# Substitutions in a minibinder against a Methylibium CHAD domain protein

The starting design was a 66-residue minibinder with an aspartate-rich N-terminal loop and two helices, modelled against a CHAD domain-containing protein from an unclassified Methylibium.

Target: MWFDLLAELARPAAPVTPAADEAVSPALPALASQRLQAWHAQALRDAKRFDTLSDEARHRLRKRLKRLRYTIEFTAGLFQRRAVERYLDALREAQEHLGEFNDVCVALAAYRPLVPQQPQTWFALGWLAARREATLAACSRSLKRLRKARPFWPD

Starting design: NNDDDDDDDPTADPPTRAARRALSEYLQDRISALYPRRERVKAAGGPDAPAAMREIMREVEYLLSL

Predicted starting complex, target first:
């Protein structure tokens, strides 16, 4: 599972690349399109099942969307600007809601063990449970929007 | 661990699919780690900024090619 990673880790931190001025331009749009398609598809598979995912799987989806966003930020100049911005708007909204959902889940885990010693904690859990439902619904809506977003890279 | 086997090639055996997923996540993390450097180059500006940006983009292209 780490087999190809050893070769990458052995690579110098700043690789000595030949002067390959032409290699930066002609190949990059096709490479970017291929990777964006694959990584978008991976993200959409989890987004489609979001309502049935475990909280761990939802956290992994959040990380996957964040990684996808950074790749898009690097490659945005290769594509039509408005198409990229529309896709990024949907992606950022989903990331933000997934972050809020995760924060509520963390808060619930922190408060739940306090109930036996501090019965007033039930009020915080009730409030957080309502917030969990609200953030979960917002995630579902924003992920549906992301699933409908048009890819900005060519077929 | 990763229980998802919905990788690119559904006919590949499970260890091959798992290795491809691990490489994909590693490459995406490597690309993401370049983002703070990109932002520093943009903020600093100056005469060296275009060359520094080209070098970052060469690294991105390399990572995308793996």
């Amino acid at each position: 599972m780490w087999f190809d990673l050893l070769a990458e880790l052995a690579r110098p931190a700043a690789p000595v690349t030949p002067a390959a001025d032409e290699a930066v331009s002609p190949a990059l749009p096709a490479l970017a399109s291929q990777r964006l398609q694959a990584w978008h598809a991976q993200a959409l598979r989890d987004a489609k099942r979001f309502d049935t995912l475990s909280d761990e799987a939802r956290h992994r989806l959040r990380k996957r969307l964040k990684r996808l966003r950074y790749t898009i930020e690097f490659t945005a100049g290769l594509f039509q600007r408005r198409a990229v911005e529309r896709y990024l708007d949907a992606l950022r909204e989903a990331q933000e809601h997934l972050g809020e959902f995760n924060d509520v889940c963390v808060a619930l885990a922190a408060y739940r063990p306090l109930v036996p010693q501090q019965p007033q904690t039930w009020f915080a859990l009730g409030w957080l449970a309502a917030r969990r439902e609200a953030t979960l619904a917002a995630c579902s809506r924003s992920l549906k929007r992301l699933r409908k977003a048009r890819p900005f890279w060519p077929d | 661990n990763n229980d998802d086997d919905d990788d690119d090639d559904p006919t590949a055996d499970p260890p091959t699919r798992a290795a491809r997923r691990a490489l994909s996540e590693y490459l995406q993390d490597r690309i993401s780690a370049l983002y703070p450097r990109r932002e520093r180059v943009k903020a600093a500006g100056g005469p060296d900024a275009p060359a520094a940006m080209r070098e970052i983009m060469r690294e991105v292209e390399y990572l995308l090619s793996l």

Binder helix 1 lay across target W39, R67, Y70 and F74, while helix 2 reached target L28, L31, A32 and R35 and shared W39 and F74. All structures and binding changes here were computed, not measured. Each variant was built on the best design so far, called the reference, and compared with it.

## L63I

Binder L63, in helix 2, had no steady target contact. With L63I, predicted affinity improved, and this variant became the reference. I63 made no steady contact either, but the pose shifted: binder Y35 gained a hydrogen bond to target E73, and binder L66 lost one to target R35. Any benefit was probably indirect.

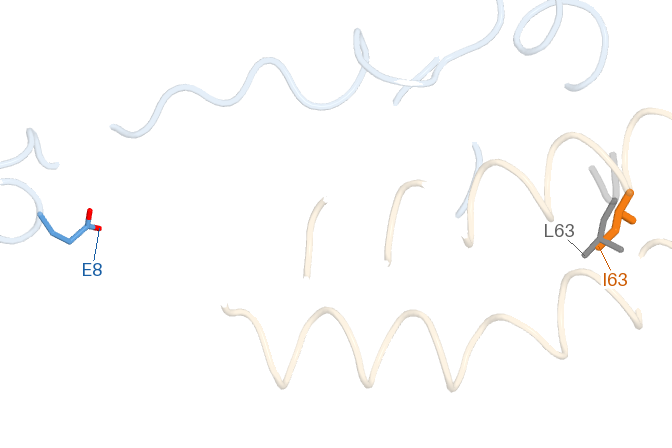
L63I near target E8, with the old side chain gray, the new one orange and target residues blue. Throughout, dashed lines are the polar contacts of just the one model drawn; the text counts only contacts that most of the models share.

## Q28D

Binder Q28, in helix 1, packed against target W39 and R67. With Q28D included, the binder was expected to track the reference closely. D28 formed a salt bridge with R67 and the binder's acidic loop gained others, perhaps offsetting the bonds that binder S24 and E25 lost as the pose moved.

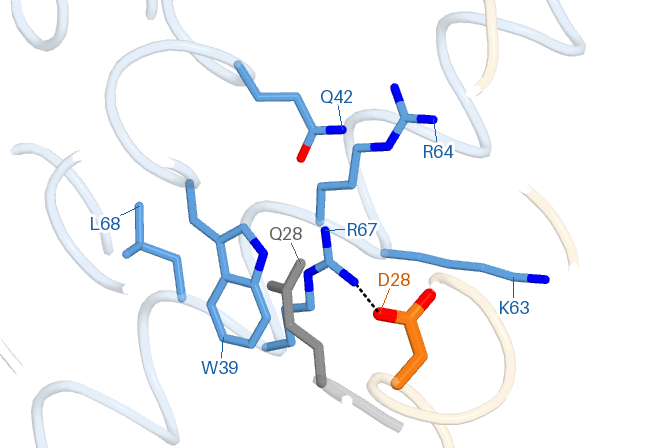
Q28D with target W39, Q42, R64 and R67.

## A19R

Binder A19, in helix 1, had no lasting target contact. The computed verdict on A19R was neutral. The arginine found no partner either, suggesting a position outside the interface.

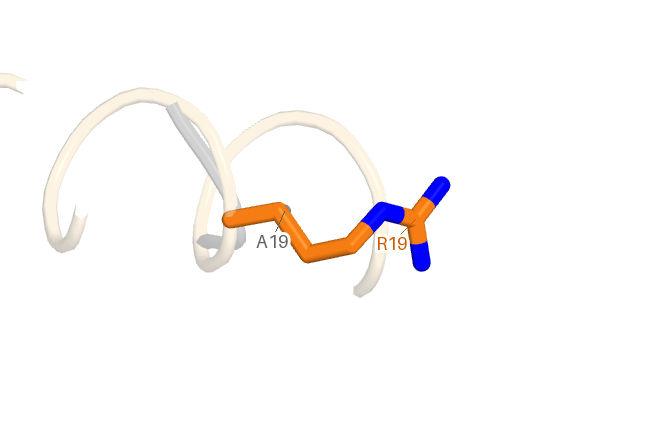
A19R, with no target residue close enough to draw.

## Q28H/R54L

Binder Q28 lay against target W39 and R67, and binder R54, in helix 2, grazed target E22. Predicted affinity worsened with Q28H/R54L. H28 moved to target K63 and K66, L54 had no steady contact, and binder S24 and E25 lost their bonds. Q28D had shed those bonds without penalty, so they alone did not explain the decline.

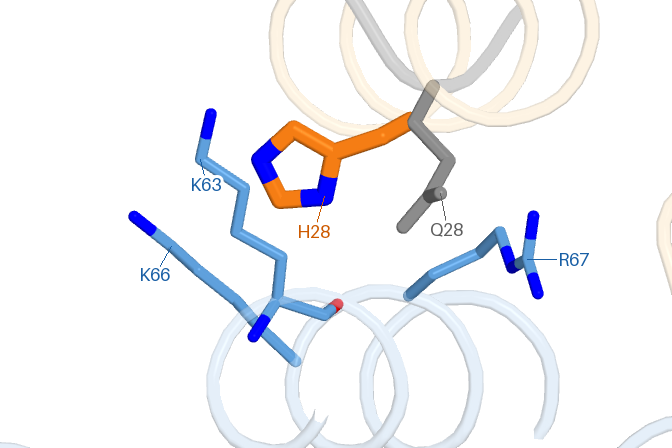
Q28H with target K63, K66 and R67.

## D3N

Binder D3, in the loop, formed a salt bridge with target R60. Carrying D3N, the binder was predicted to match the reference. N3 only brushed target R49, so the bridge appeared dispensable.

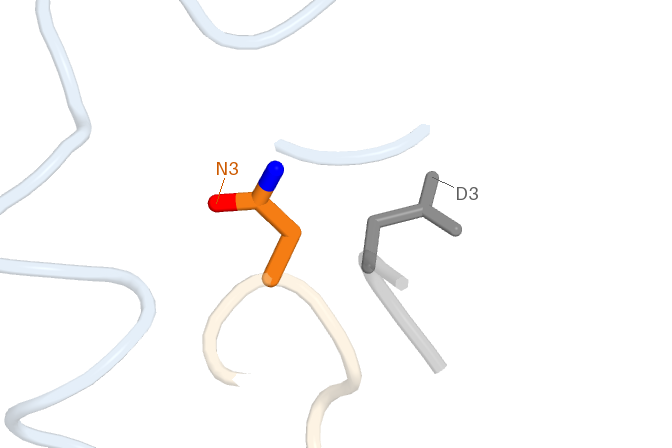
D3N, with no target residue within drawing range.

## L27D

Binder L27, in helix 1, packed on target W39. The computed verdict on L27D was a large loss. D27 gained a salt bridge with target R35, but that apparently could not replace nonpolar cover for the tryptophan ring.

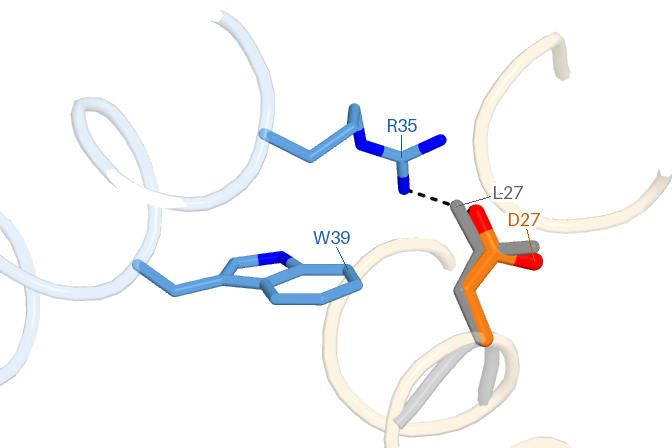
L27D with target R35 and W39.

## S24V/L64S

Binder S24, in helix 1, hydrogen-bonded to target W39 and Q42. Binder L64, in helix 2, packed on target A32, R35 and W39. Predicted affinity fell sharply with S24V/L64S, and the model could not place the binder reliably. Removing a hydroxyl, a large hydrophobic side chain or both may have been responsible.

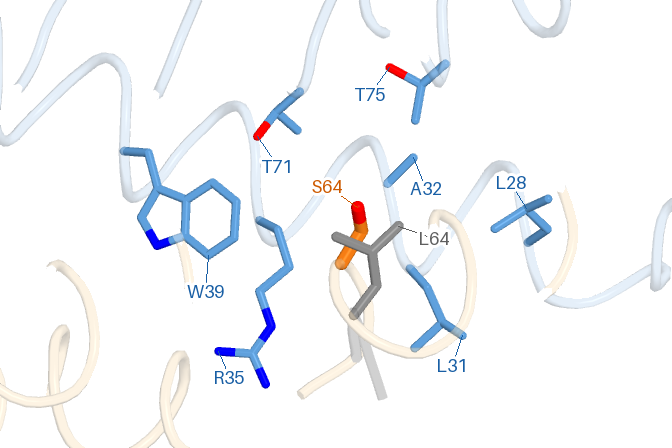
L64S laid onto the earlier pose, with target L28, L31, A32, R35 and W39.

## Q28D/E61A

Binder Q28 touched target W39 and R67, while binder E61, in helix 2, hydrogen-bonded to target S25 and packed on target L28. With Q28D/E61A, the binder was expected to underperform the reference. D28 again bridged to R67, but A61 scarcely reached the target. Since Q28D alone was neutral, the cost likely came from losing E61's contacts.

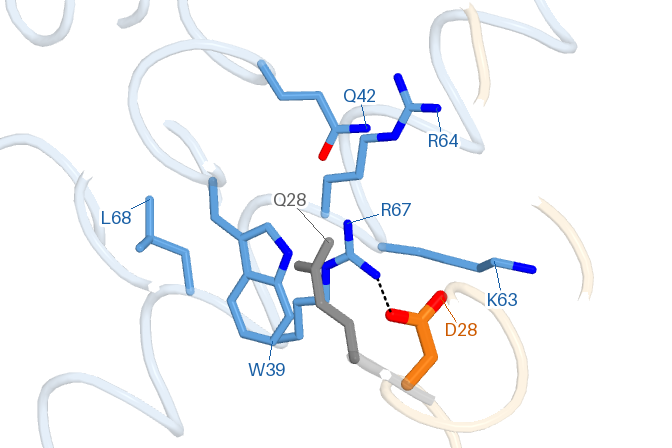
Q28D with target W39, Q42, R64 and R67.

## E61D

Binder E61 linked target S25 and L28. The predicted verdict on E61D was a large loss. D61 still packed on L28, but the S25 hydrogen bond vanished and the pose shifted. The charge was unchanged, so reach or geometry probably mattered.

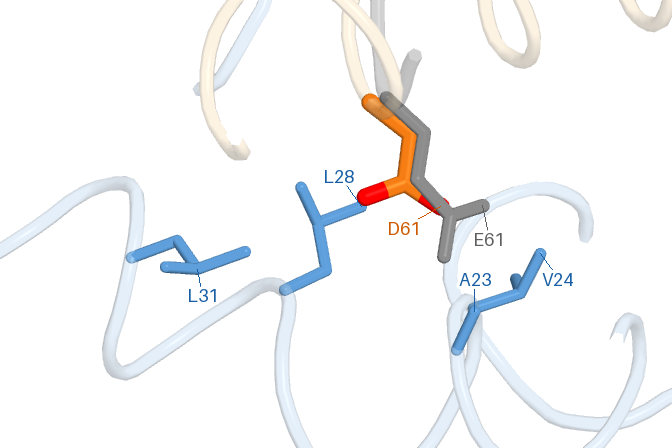
E61D with target A23, V24, L28 and L31.

## D6H

Binder D6, in the loop, had no steady contact in the reference. Predicted affinity was maintained with D6H. H6 only skimmed target R45, suggesting that little depended on this side chain.

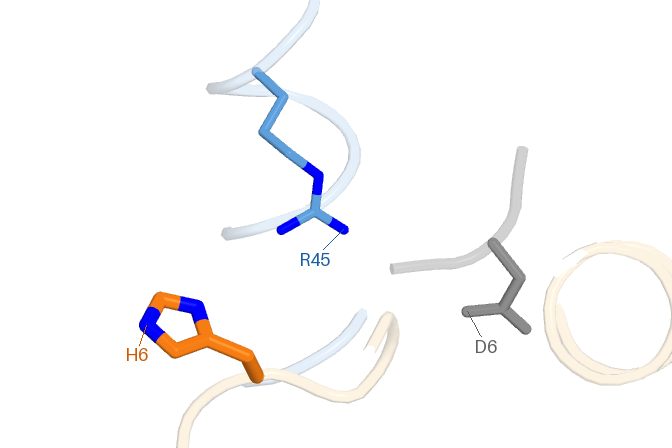
D6H with target R45.

## S24N/E61T

Binder S24 bonded to target W39 and Q42, and binder E61 to target S25. With S24N/E61T, the binder was expected to fall behind the reference. N24 packed on W39 and T61 on target L28, but all those hydrogen bonds were gone. Either substitution could have contributed.

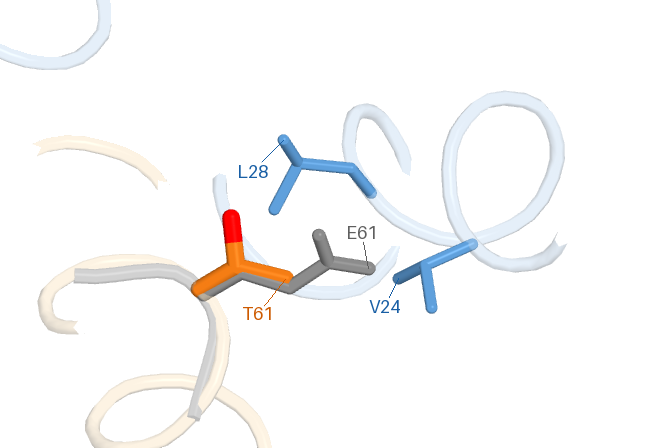
E61T with target V24 and L28.

## L64I

Binder L64 rested on target A32, R35 and W39. The computed verdict on L64I was neutral. I64 packed on target L28, L31 and A32 and kept the backbone hydrogen bond to R35. Hydrophobic bulk seemed to matter more than exact shape.

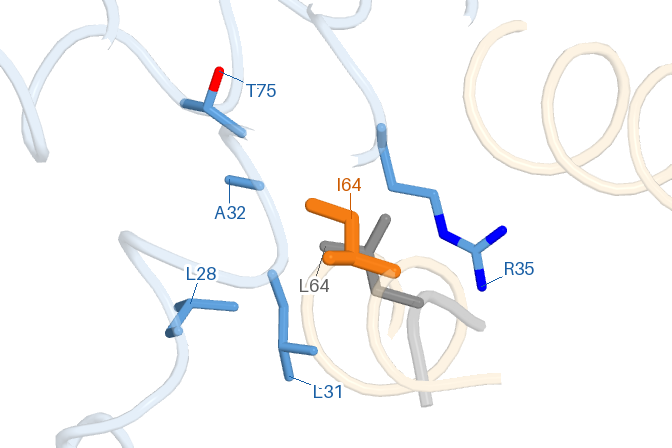
L64I with target L28, L31, A32 and R35.

## R21E

Binder R21, in helix 1, sat near the like charge of target R64. Predicted affinity held steady with R21E. E21 formed salt bridges with target R45 and R64, and the contacts did not explain why this brought no gain.

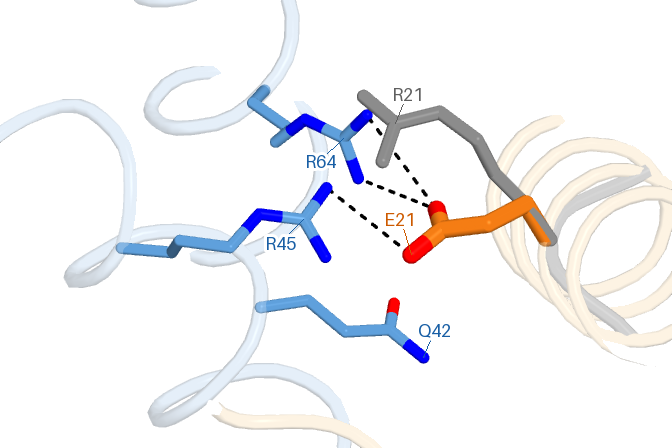
R21E with target Q42, R45 and R64.

## N2D

Binder N2, in the loop, lacked a steady contact. With N2D, the binder was expected to keep pace with the reference. D2 also went unpaired, so the extra charge apparently added little.

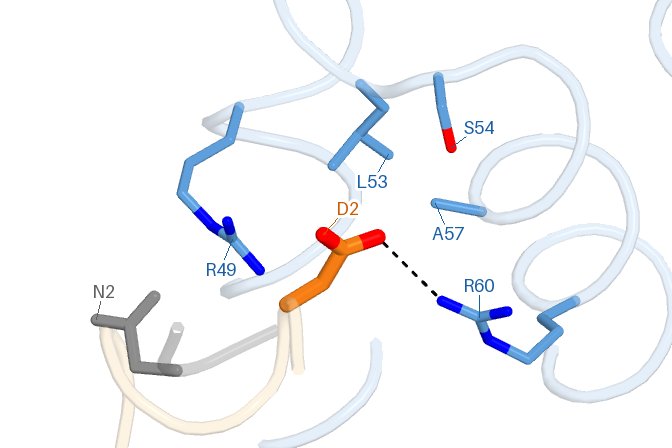
N2D with target R49, A57 and R60.

## D29S/L34K

In binder helix 1, D29 formed a salt bridge with target R67 and L34 packed on target F74. The predicted verdict on D29S/L34K was a large loss, and no reliable pose emerged. The pair removed an acid beside an arginine and put a charge where leucine had met an aromatic ring; either could have been costly.

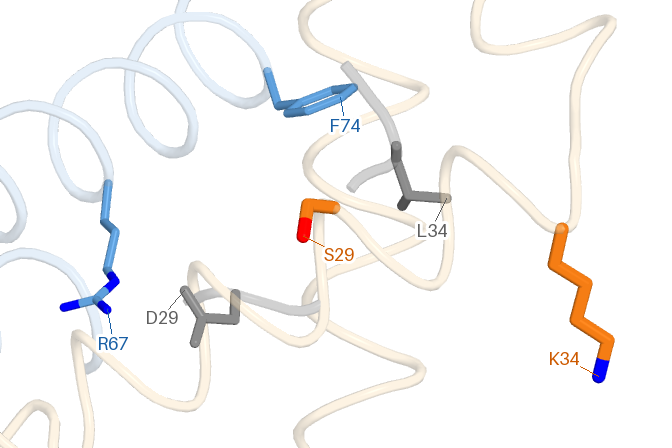
L34K and D29S laid onto the earlier pose, with target R67 and F74.

## I31V/M57L

Binder I31, in helix 1, packed on target W39, T71 and F74, and binder M57, in helix 2, on F74. Predicted affinity was maintained with I31V/M57L. In a shifted pose, V31 met target R67 and Y70, and L57 met target L28. Both stayed hydrophobic, which may have let them repack.

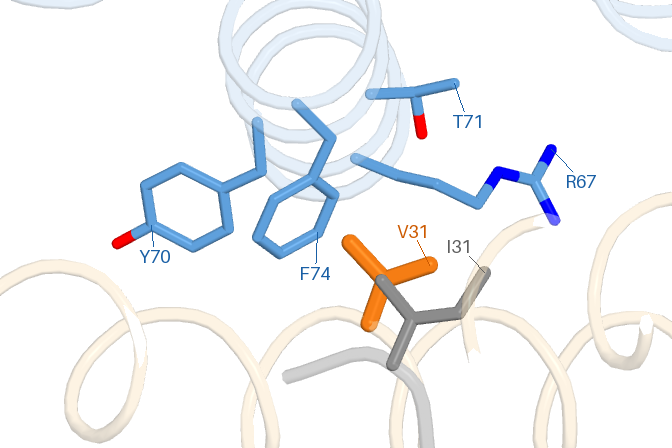
I31V with target R67, Y70, T71 and F74.

## S24N/Q28D

Binder S24 bonded to target W39 and Q42, and binder Q28 lay on target W39 and R67. With S24N/Q28D, the binder was predicted to outbind the reference, and it became the new one. N24 hydrogen-bonded to Q42 and R67, while D28 bridged to target R64 and R67 as binder E25 and D29 let go of them. Q28D alone had been neutral and S24N had been part of a losing pair, so the two probably cooperated, though S24N was never tried alone.

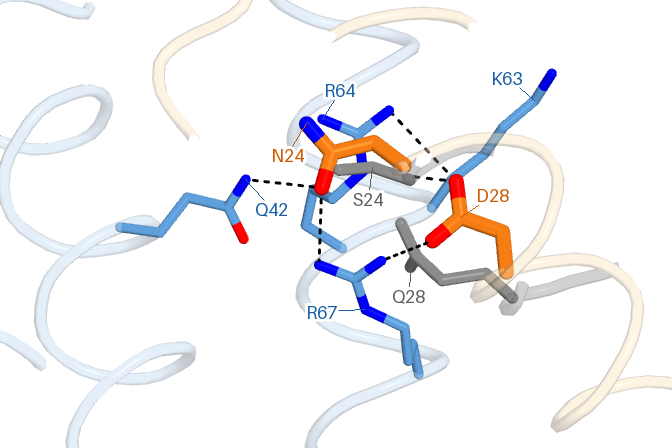
S24N and Q28D with target Q42, K63, R64 and R67.

## D3N/E61T

In the new reference, binder D3 bridged to target R45, and binder E61 still held target S25 and L28. The computed verdict on D3N/E61T was neutral. Both new residues made only glancing contact. The bond to S25 thus seemed dispensable here, perhaps because N24 and D28 steadied the pose.

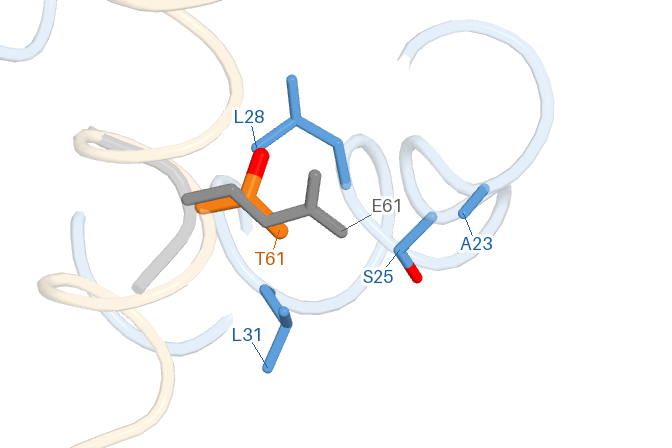
E61T with target A23, S25, L28 and L31.

## The final design

The best design carried L63I and S24N/Q28D. It was predicted to bind better than the start, with a confidently modelled interface.

Final design: NNDDDDDDDPTADPPTRAARRALNEYLDDRISALYPRRERVKAAGGPDAPAAMREIMREVEYILSL

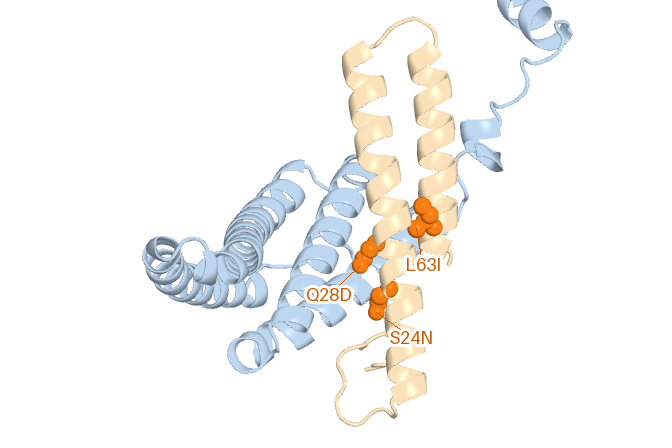
The final complex, with the target pale blue, the binder pale orange and the changed side chains as orange spheres.

## What this target wants

The predictions favored hydrophobic side chains at binder 27, against target W39, and binder 64, against target L31, A32 and W39. Binder L34, Y35, M57 and V60 covered target F74, though only some were varied. Conservative hydrophobic swaps were tolerated at 31, 57 and 64, and isoleucine was preferred to leucine at 63.

At target Q42, R64 and R67, the models favored asparagine at binder 24 together with aspartate at 28. Glutamate was the safest choice at binder 61, beside target S25 and L28, although threonine was tolerated once that pair was present.

The predictions argued against aspartate at binder 27 or 61 and, less specifically, against charged or small polar residues at 34 and 64. Changing charge at binder 2, 3, 6, 19 or 21 made little predicted difference, even when it created salt bridges.